An aspartate next to a tryptophan, at the start of an acidic helix, was the landmark of this site on a barstar family protein from Streptomyces. The binder was a nanobody, numbered here sequentially along its chain. Every structure, and every rise, fall or tie in binding, was a computational estimate rather than a measurement.

Target: MAALVESARASSVPLHVLDLSGVTDKSAFLTACARALDFPSWFGHNWDALADSLSDLAPGTVVVVSGWRAYAEARPGEWETAREILAEAVPLTALLTLE

Starting nanobody: QVQLQESGGGLVQAGGSLRLSCAASGNTSIIRAVGWYRQAPGKERELVASINRYGETDYADSVKGRFTISRDNAKNTVYLQMNSLKPEDTAVYYCAADDKRTLRGGGPRRREYPYWGQGTQVTVSS

The two are predicted to dock like this:
Amino acid sequence: MAALVESARASSVPLHVLDLSGVTDKSAFLTACARALDFPSWFGHNWDALADSLSDLAPGTVVVVSGWRAYAEARPGEWETAREILAEAVPLTALLTLE
Amino acid sequence: QVQLQESGGGLVQAGGSLRLSCAASGNTSIIRAVGWYRQAPGKERELVASINRYGETDYADSVKGRFTISRDNAKNTVYLQMNSLKPEDTAVYYCAADDKRTLRGGGPRRREYPYWGQGTQVTVSS
Repeated sequence: MAALVESARASSVPLHVLDLSGVTDKSAFLTACARALDFPSWFGHNWDALADSLSDLAPGTVVVVSGWRAYAEARPGEWETAREILAEAVPLTALLTLE
Repeated sequence: QVQLQESGGGLVQAGGSLRLSCAASGNTSIIRAVGWYRQAPGKERELVASINRYGETDYADSVKGRFTISRDNAKNTVYLQMNSLKPEDTAVYYCAADDKRTLRGGGPRRREYPYWGQGTQVTVSS
């Protein structure tokens, strides 16, 4: 974890922190994604739009996901979908912090 | 290259239920979303319900709480369960499929559907 983040900083690879503290539903999660990843104001706020927007990120982009347990516990099915979309996004590496 | 076949329409008394089916065949892996539209005589067709590849749904206000769209990927079939039917639900119901990437900012109402079924009549008698 720390070594990968430090390598990204040294090589100027885009790095974003997706902080899910206080996020417990899909709407809040998608809003957090749009802010953390600088999605445009016209982002559609649904899973399909998220998957497409992630595929447009620069290759090698690192996304560090923290504070995710509250969402995972409140809405486990939604979290599984979110995790799968993040894991399947070809141009990025999603890293879940240990809690 | 996608074919859609609706079934399940018919005559039903007000308050009754019907389930419509939309079976997809051909190159079904390209389908991103399926929508049910309806058209009553003398009216423009309207989107009734839609479901995308992630199972996200949207409904017209006039059917919320009464209609449920669902998907069975193993059968390549989308269903519209219609409960508490009213005479104003009388229409030809069409299944439509979209194969395009979402436009940024586009919601389910902004999709263009290039593939359509032939339609199935639903008639609700009072």

That aspartate was the target's D48. At the outset, the nanobody's R32 and R53 formed salt bridges with it and with D52, while CDR3 reached the target's W42 and D56.

## Design 1: E56N

With E56N, predicted recognition of the target deteriorated sharply. In CDR2, E56 had formed a salt bridge with the target's K26, packed against N46 and W47, and hydrogen-bonded to the backbone of W47 and D48. The variant had no reliable pose, probably because a shorter, neutral amide could not do all of that.

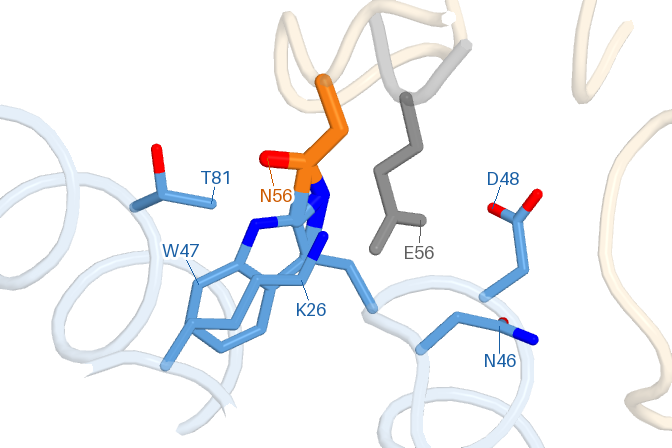
E56N, with the old side chain in gray, the new in orange, and target residues K26, N46, W47, D48 and T81 in blue. Throughout, dashed lines are the polar contacts of just the one model drawn; the text follows the consensus of the predictions, so the two can differ.

## Design 2: R101Q and G107N

Following R101Q and G107N in CDR3, predicted binding was enhanced, making this the best design so far. Position 101 gave up its salt bridge with the target's D56, and neither new residue made a lasting contact. The pose shifted: the nanobody's R32 left D48 and D52, its R53 traded D48 for E88, and its N52 hydrogen-bonded to D48. The benefit may have come from this rearrangement.

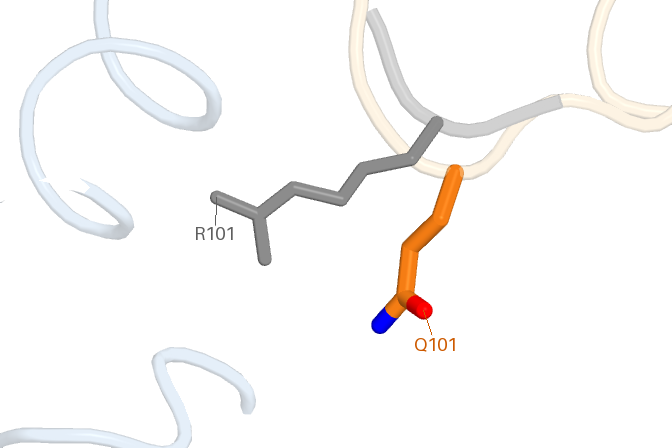
R101Q, with the old binder laid onto the new pose and no target residue close enough to draw.

## Design 3: Q101R

Next came the reversal Q101R, and the predicted verdict was a loss. Neither side chain held on to the target, but the nanobody's R104 stopped packing against W42. Since N107 stayed in place, glutamine itself seemed to help, presumably indirectly, and it was kept.

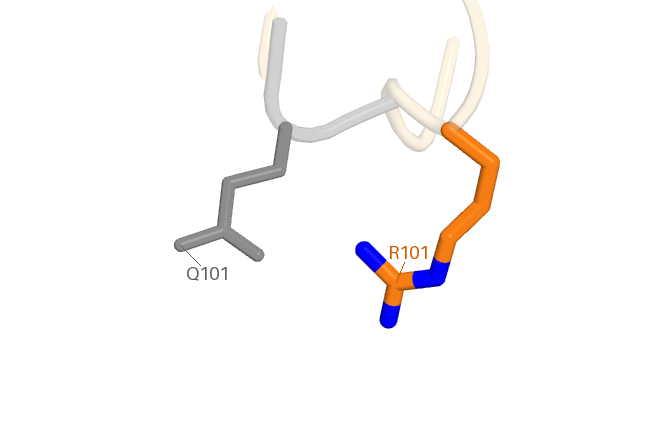
Q101R, with the old binder laid onto the new pose and no target residue within drawing range.

## Design 4: G106F

Once G106F was made, modelled recognition fell steeply. The backbone of this CDR3 glycine had hydrogen-bonded to the target's N46, and the variant found no convincing placement. A ring probably crowded that close approach or restricted the loop's turn.

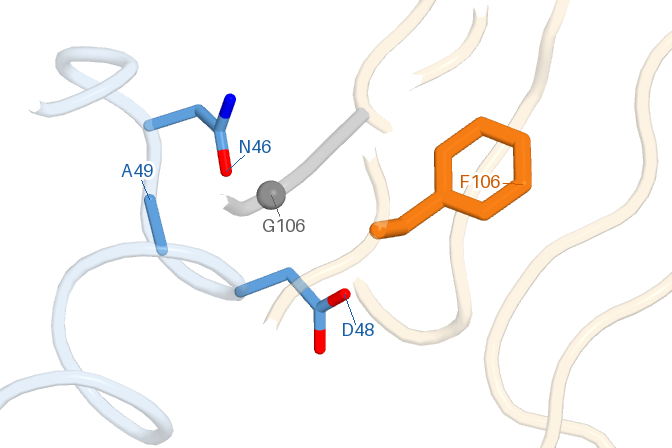
G106F beside the target's N46, D48 and A49.

## Design 5: T28I and R104P

After T28I and R104P, predicted binding was essentially unaltered, and neither was adopted. Position 28, in CDR1, made no steady contact either way. R104 had packed on the target's W42 and paired with D52 and D56, whereas proline only grazed D52. The contacts did not explain why this cost so little.

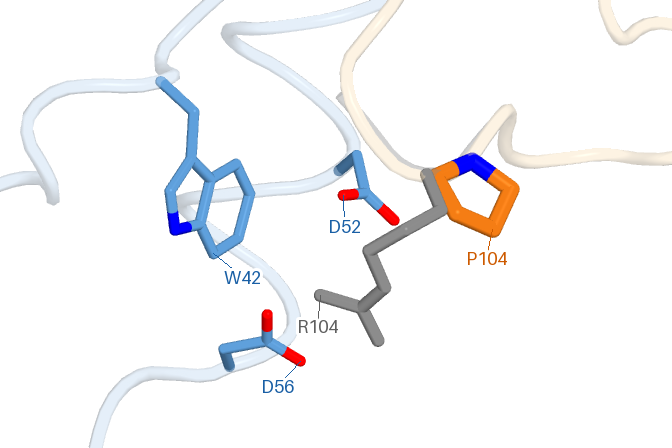
R104P near the target's W42, D52 and D56.

## Design 6: Y54T and L103E

For Y54T with L103E, the computed verdict was a heavy loss, with no dependable pose. In CDR2, Y54 had lain against the target's W47, D48, T81 and I85, a largely nonpolar patch that threonine could hardly cover. L103, in CDR3, had rested on D48, where glutamate would meet a like charge. Either mutation could have been responsible.

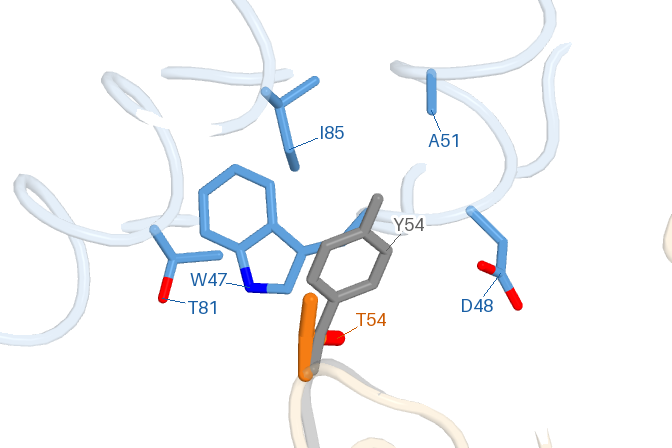
Y54T, laid onto the earlier pose, with the target's W47, D48, A51, T81 and I85.

## Design 7: R53F and E56Y

With R53F and E56Y, predicted recognition deteriorated badly, and no pose could be trusted. These CDR2 residues had formed salt bridges with the target's E88 and K26, respectively. Neutral rings could replace neither, though their separate costs were unknown.

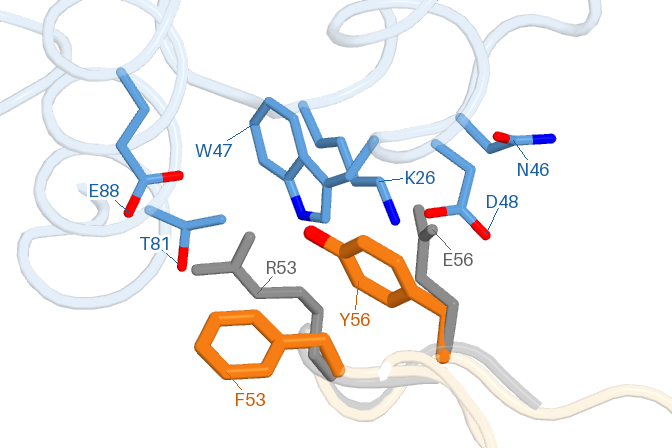
E56Y and R53F, laid onto the earlier pose, with the target's K26, N46, W47, D48 and E88.

## Design 8: N52T and G106R

Following N52T and G106R, modelled binding was greatly reduced, and the pose became uncertain. The nanobody's N52 had hydrogen-bonded to the target's D48, and G106 to N46. Threonine may have fallen short, or arginine, like phenylalanine, may have been too bulky at 106.

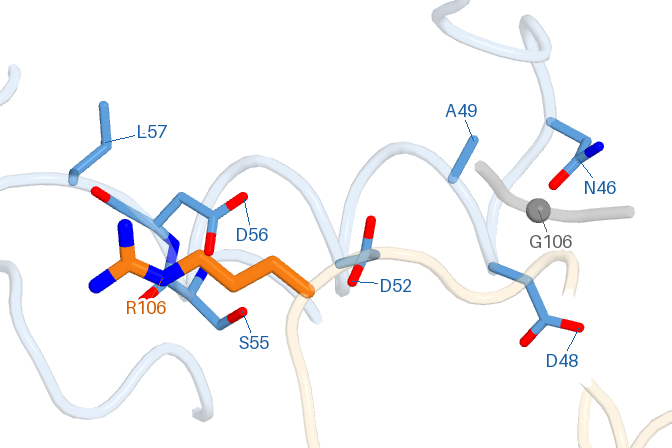
G106R, laid onto the earlier pose, near the target's N46, D48, A49 and D52.

## Design 9: T102Y

T102Y followed, and the predicted verdict was a large gain, making it the best design so far. In CDR3, threonine had packed only against the target's D52, whereas tyrosine spread across A51, D52 and S55. Small side chains such as alanine and serine leave a shallow surface on a helix, which probably suited a broad ring.

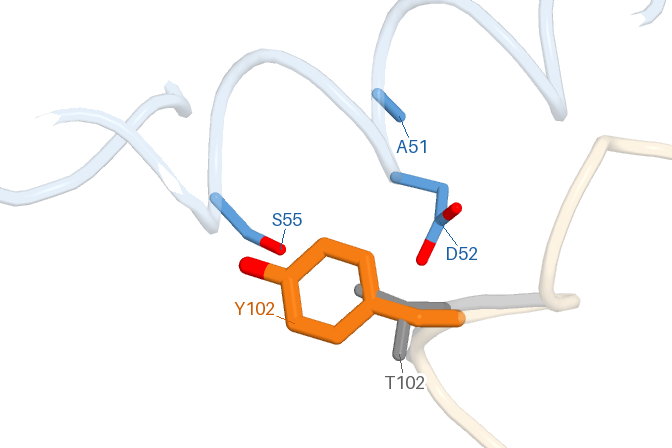
T102Y with the target's A51, D52 and S55.

## Design 10: Y102S

When Y102S was made, predicted recognition dropped sharply. Serine gave up the ring's packing and merely brushed the target's D48 and D52. The nanobody's R104 also lost its salt bridges to D52 and D56, and G105 its backbone bond to D52, suggesting that tyrosine had braced the loop.

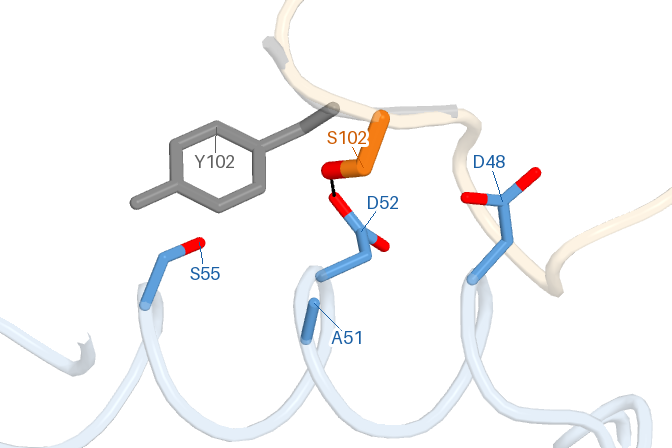
Y102S with the target's D48, A51, D52 and S55.

## Design 11: R111Y

After R111Y, computed binding was much reduced. This CDR3 arginine's salt bridge with the target's D48 became a hydrogen bond and packing. The nanobody's R32 regained D48, but N52 let go of it and R53 lost E88. A positive charge at 111 apparently helped hold the wider arrangement together.

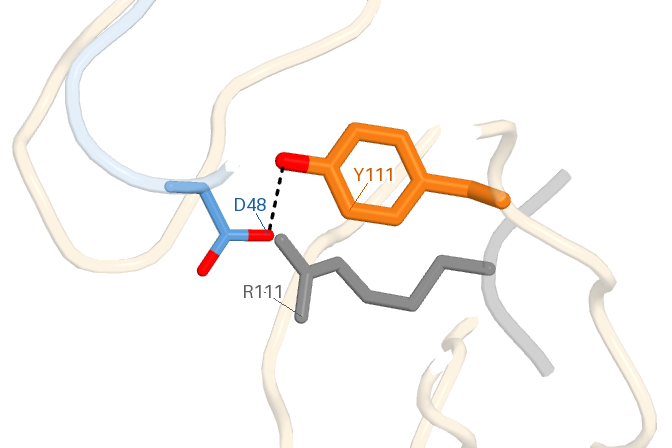
R111Y beside the target's D48.

## Design 12: R104D

For R104D, the predicted verdict was a large loss. Arginine had packed on the target's W42 and bridged D52 and D56, while aspartate scarcely reached W42 or D52, and would likely be repelled by the acidic helix. In CDR2, N52 and R53 also lost their bonds to the target's D48 and E88.

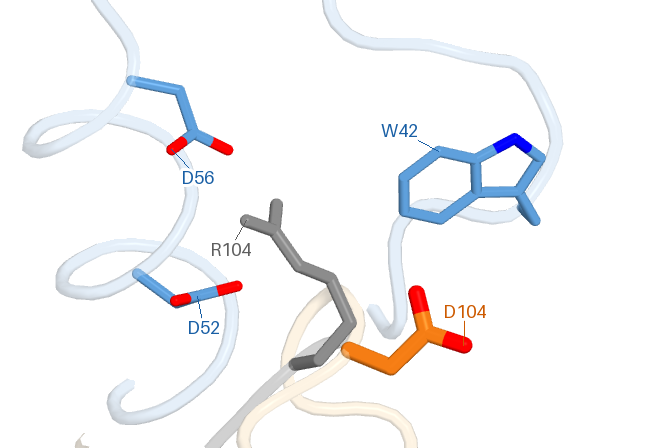
R104D with the target's W42, D52 and D56.

## Design 13: L103D

With L103D, modelled recognition deteriorated severely, leaving no credible pose. Leucine had packed against the target's D48, so the mutation probably swapped a nonpolar contact for charge repulsion. The earlier glutamate there fitted the same reading.

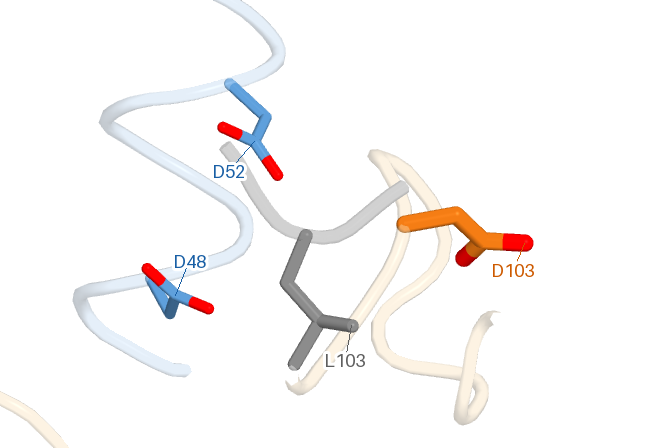
L103D near the target's D48 and D52.

## Design 14: E56W and R104K

Following E56W and R104K, predicted binding fell far, with no settled pose. Tryptophan could not reproduce E56's salt bridge to the target's K26, whereas lysine kept the charge facing D52 and D56. Design 1 made position 56 the likelier cause, but lysine was never tested alone.

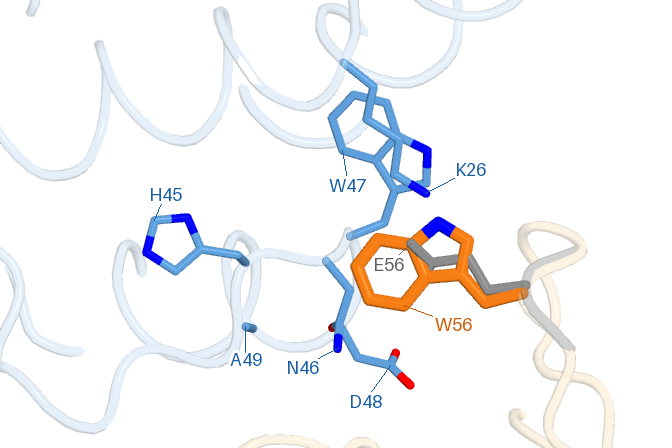
E56W, laid onto the earlier pose, with the target's K26, N46, W47 and D48.

## Design 15: Y102H and L103F

Y102H came with L103F, and the computed verdict was a steep loss. Histidine hydrogen-bonded to the target's D52 and packed on S55 but missed A51, while phenylalanine kept leucine's contact with D48. The nanobody's R104 lost its salt bridges, as it had with Y102S, which hinted at the smaller ring without clearing L103F.

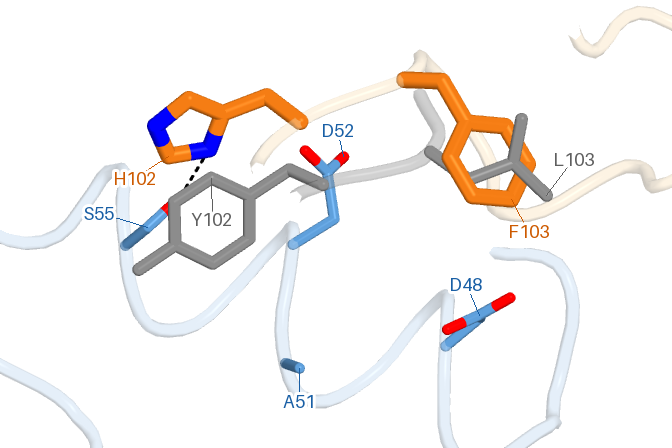
Y102H and L103F with the target's D48, A51, D52 and S55.

## Design 16: L103N and R104N

Once L103N and R104N were made, predicted recognition worsened greatly. N103 left the target's D48 to pack on D52 and hydrogen-bond to D56, while N104 formed no salt bridges and only skimmed D52. The nanobody's Y102 came off the helix, which the new bond evidently could not offset.

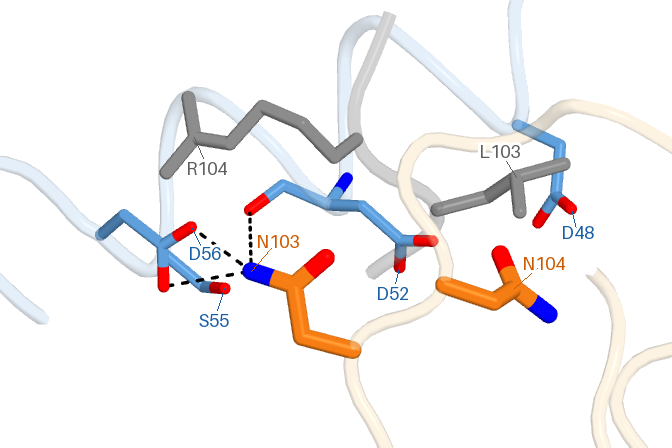
L103N and R104N, with the old binder laid onto the new pose, near the target's D48, D52, S55 and D56.

## Design 17: R104H

After R104H, modelled binding was strongly reduced. Histidine, shorter and mostly neutral, lost the target's W42 and D56 and hardly met D52. The nanobody's Y102 again lost its packing. The two positions seemed to support each other, which might explain why proline at 104 had been tolerated before tyrosine arrived.

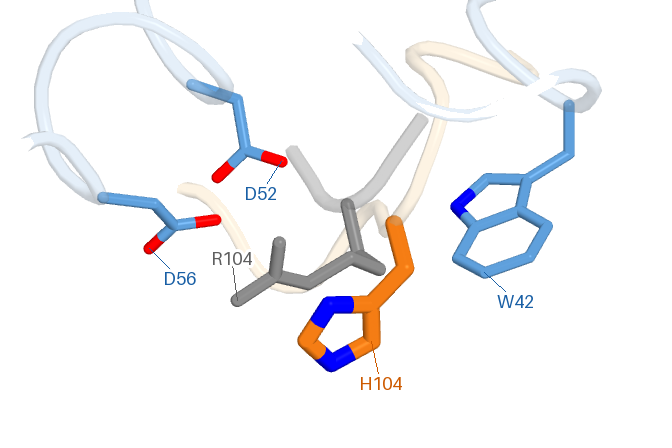
R104H with the target's W42, D52 and D56.

## What the target favored

The best overall was design 9, carrying R101Q, G107N and T102Y. Its interface was confidently modelled, and it was predicted to bind far better than the start.

Final nanobody: QVQLQESGGGLVQAGGSLRLSCAASGNTSIIRAVGWYRQAPGKERELVASINRYGETDYADSVKGRFTISRDNAKNTVYLQMNSLKPEDTAVYYCAADDKQYLRGGNPRRREYPYWGQGTQVTVSS

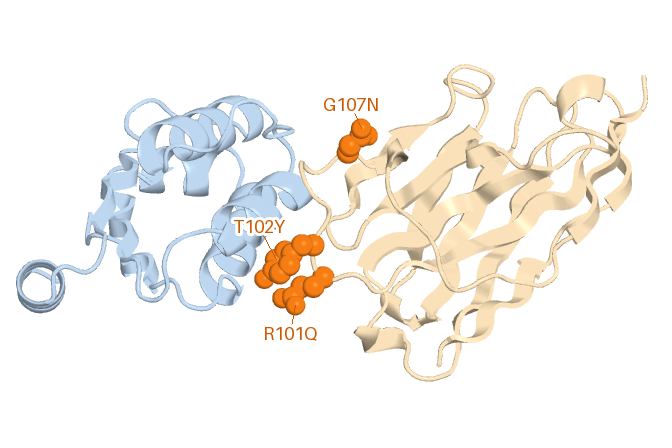
The final complex, with the target pale blue, the binder pale orange and the side chains changed from the start as orange spheres.

The predictions favored a CDR3 fitted to the acidic helix: tyrosine at 102 over the target's A51, D52 and S55, leucine at 103 on D48, and arginines at 104, for D52 and D56, and at 111, for D48. They also favored glycine at 106, close to the target's N46, and glutamine over arginine at 101, despite its lack of direct contact.

In CDR2, they favored glutamate at 56 for the target's K26. N52 on D48, R53 on E88 and Y54 on the patch around W47 completed the interface, though none was tested alone. The predictions argued against acids at 103 or 104, bulk at 106, smaller residues at 102, and giving up the charge at 56, at 111 or, with Y102 present, at 104.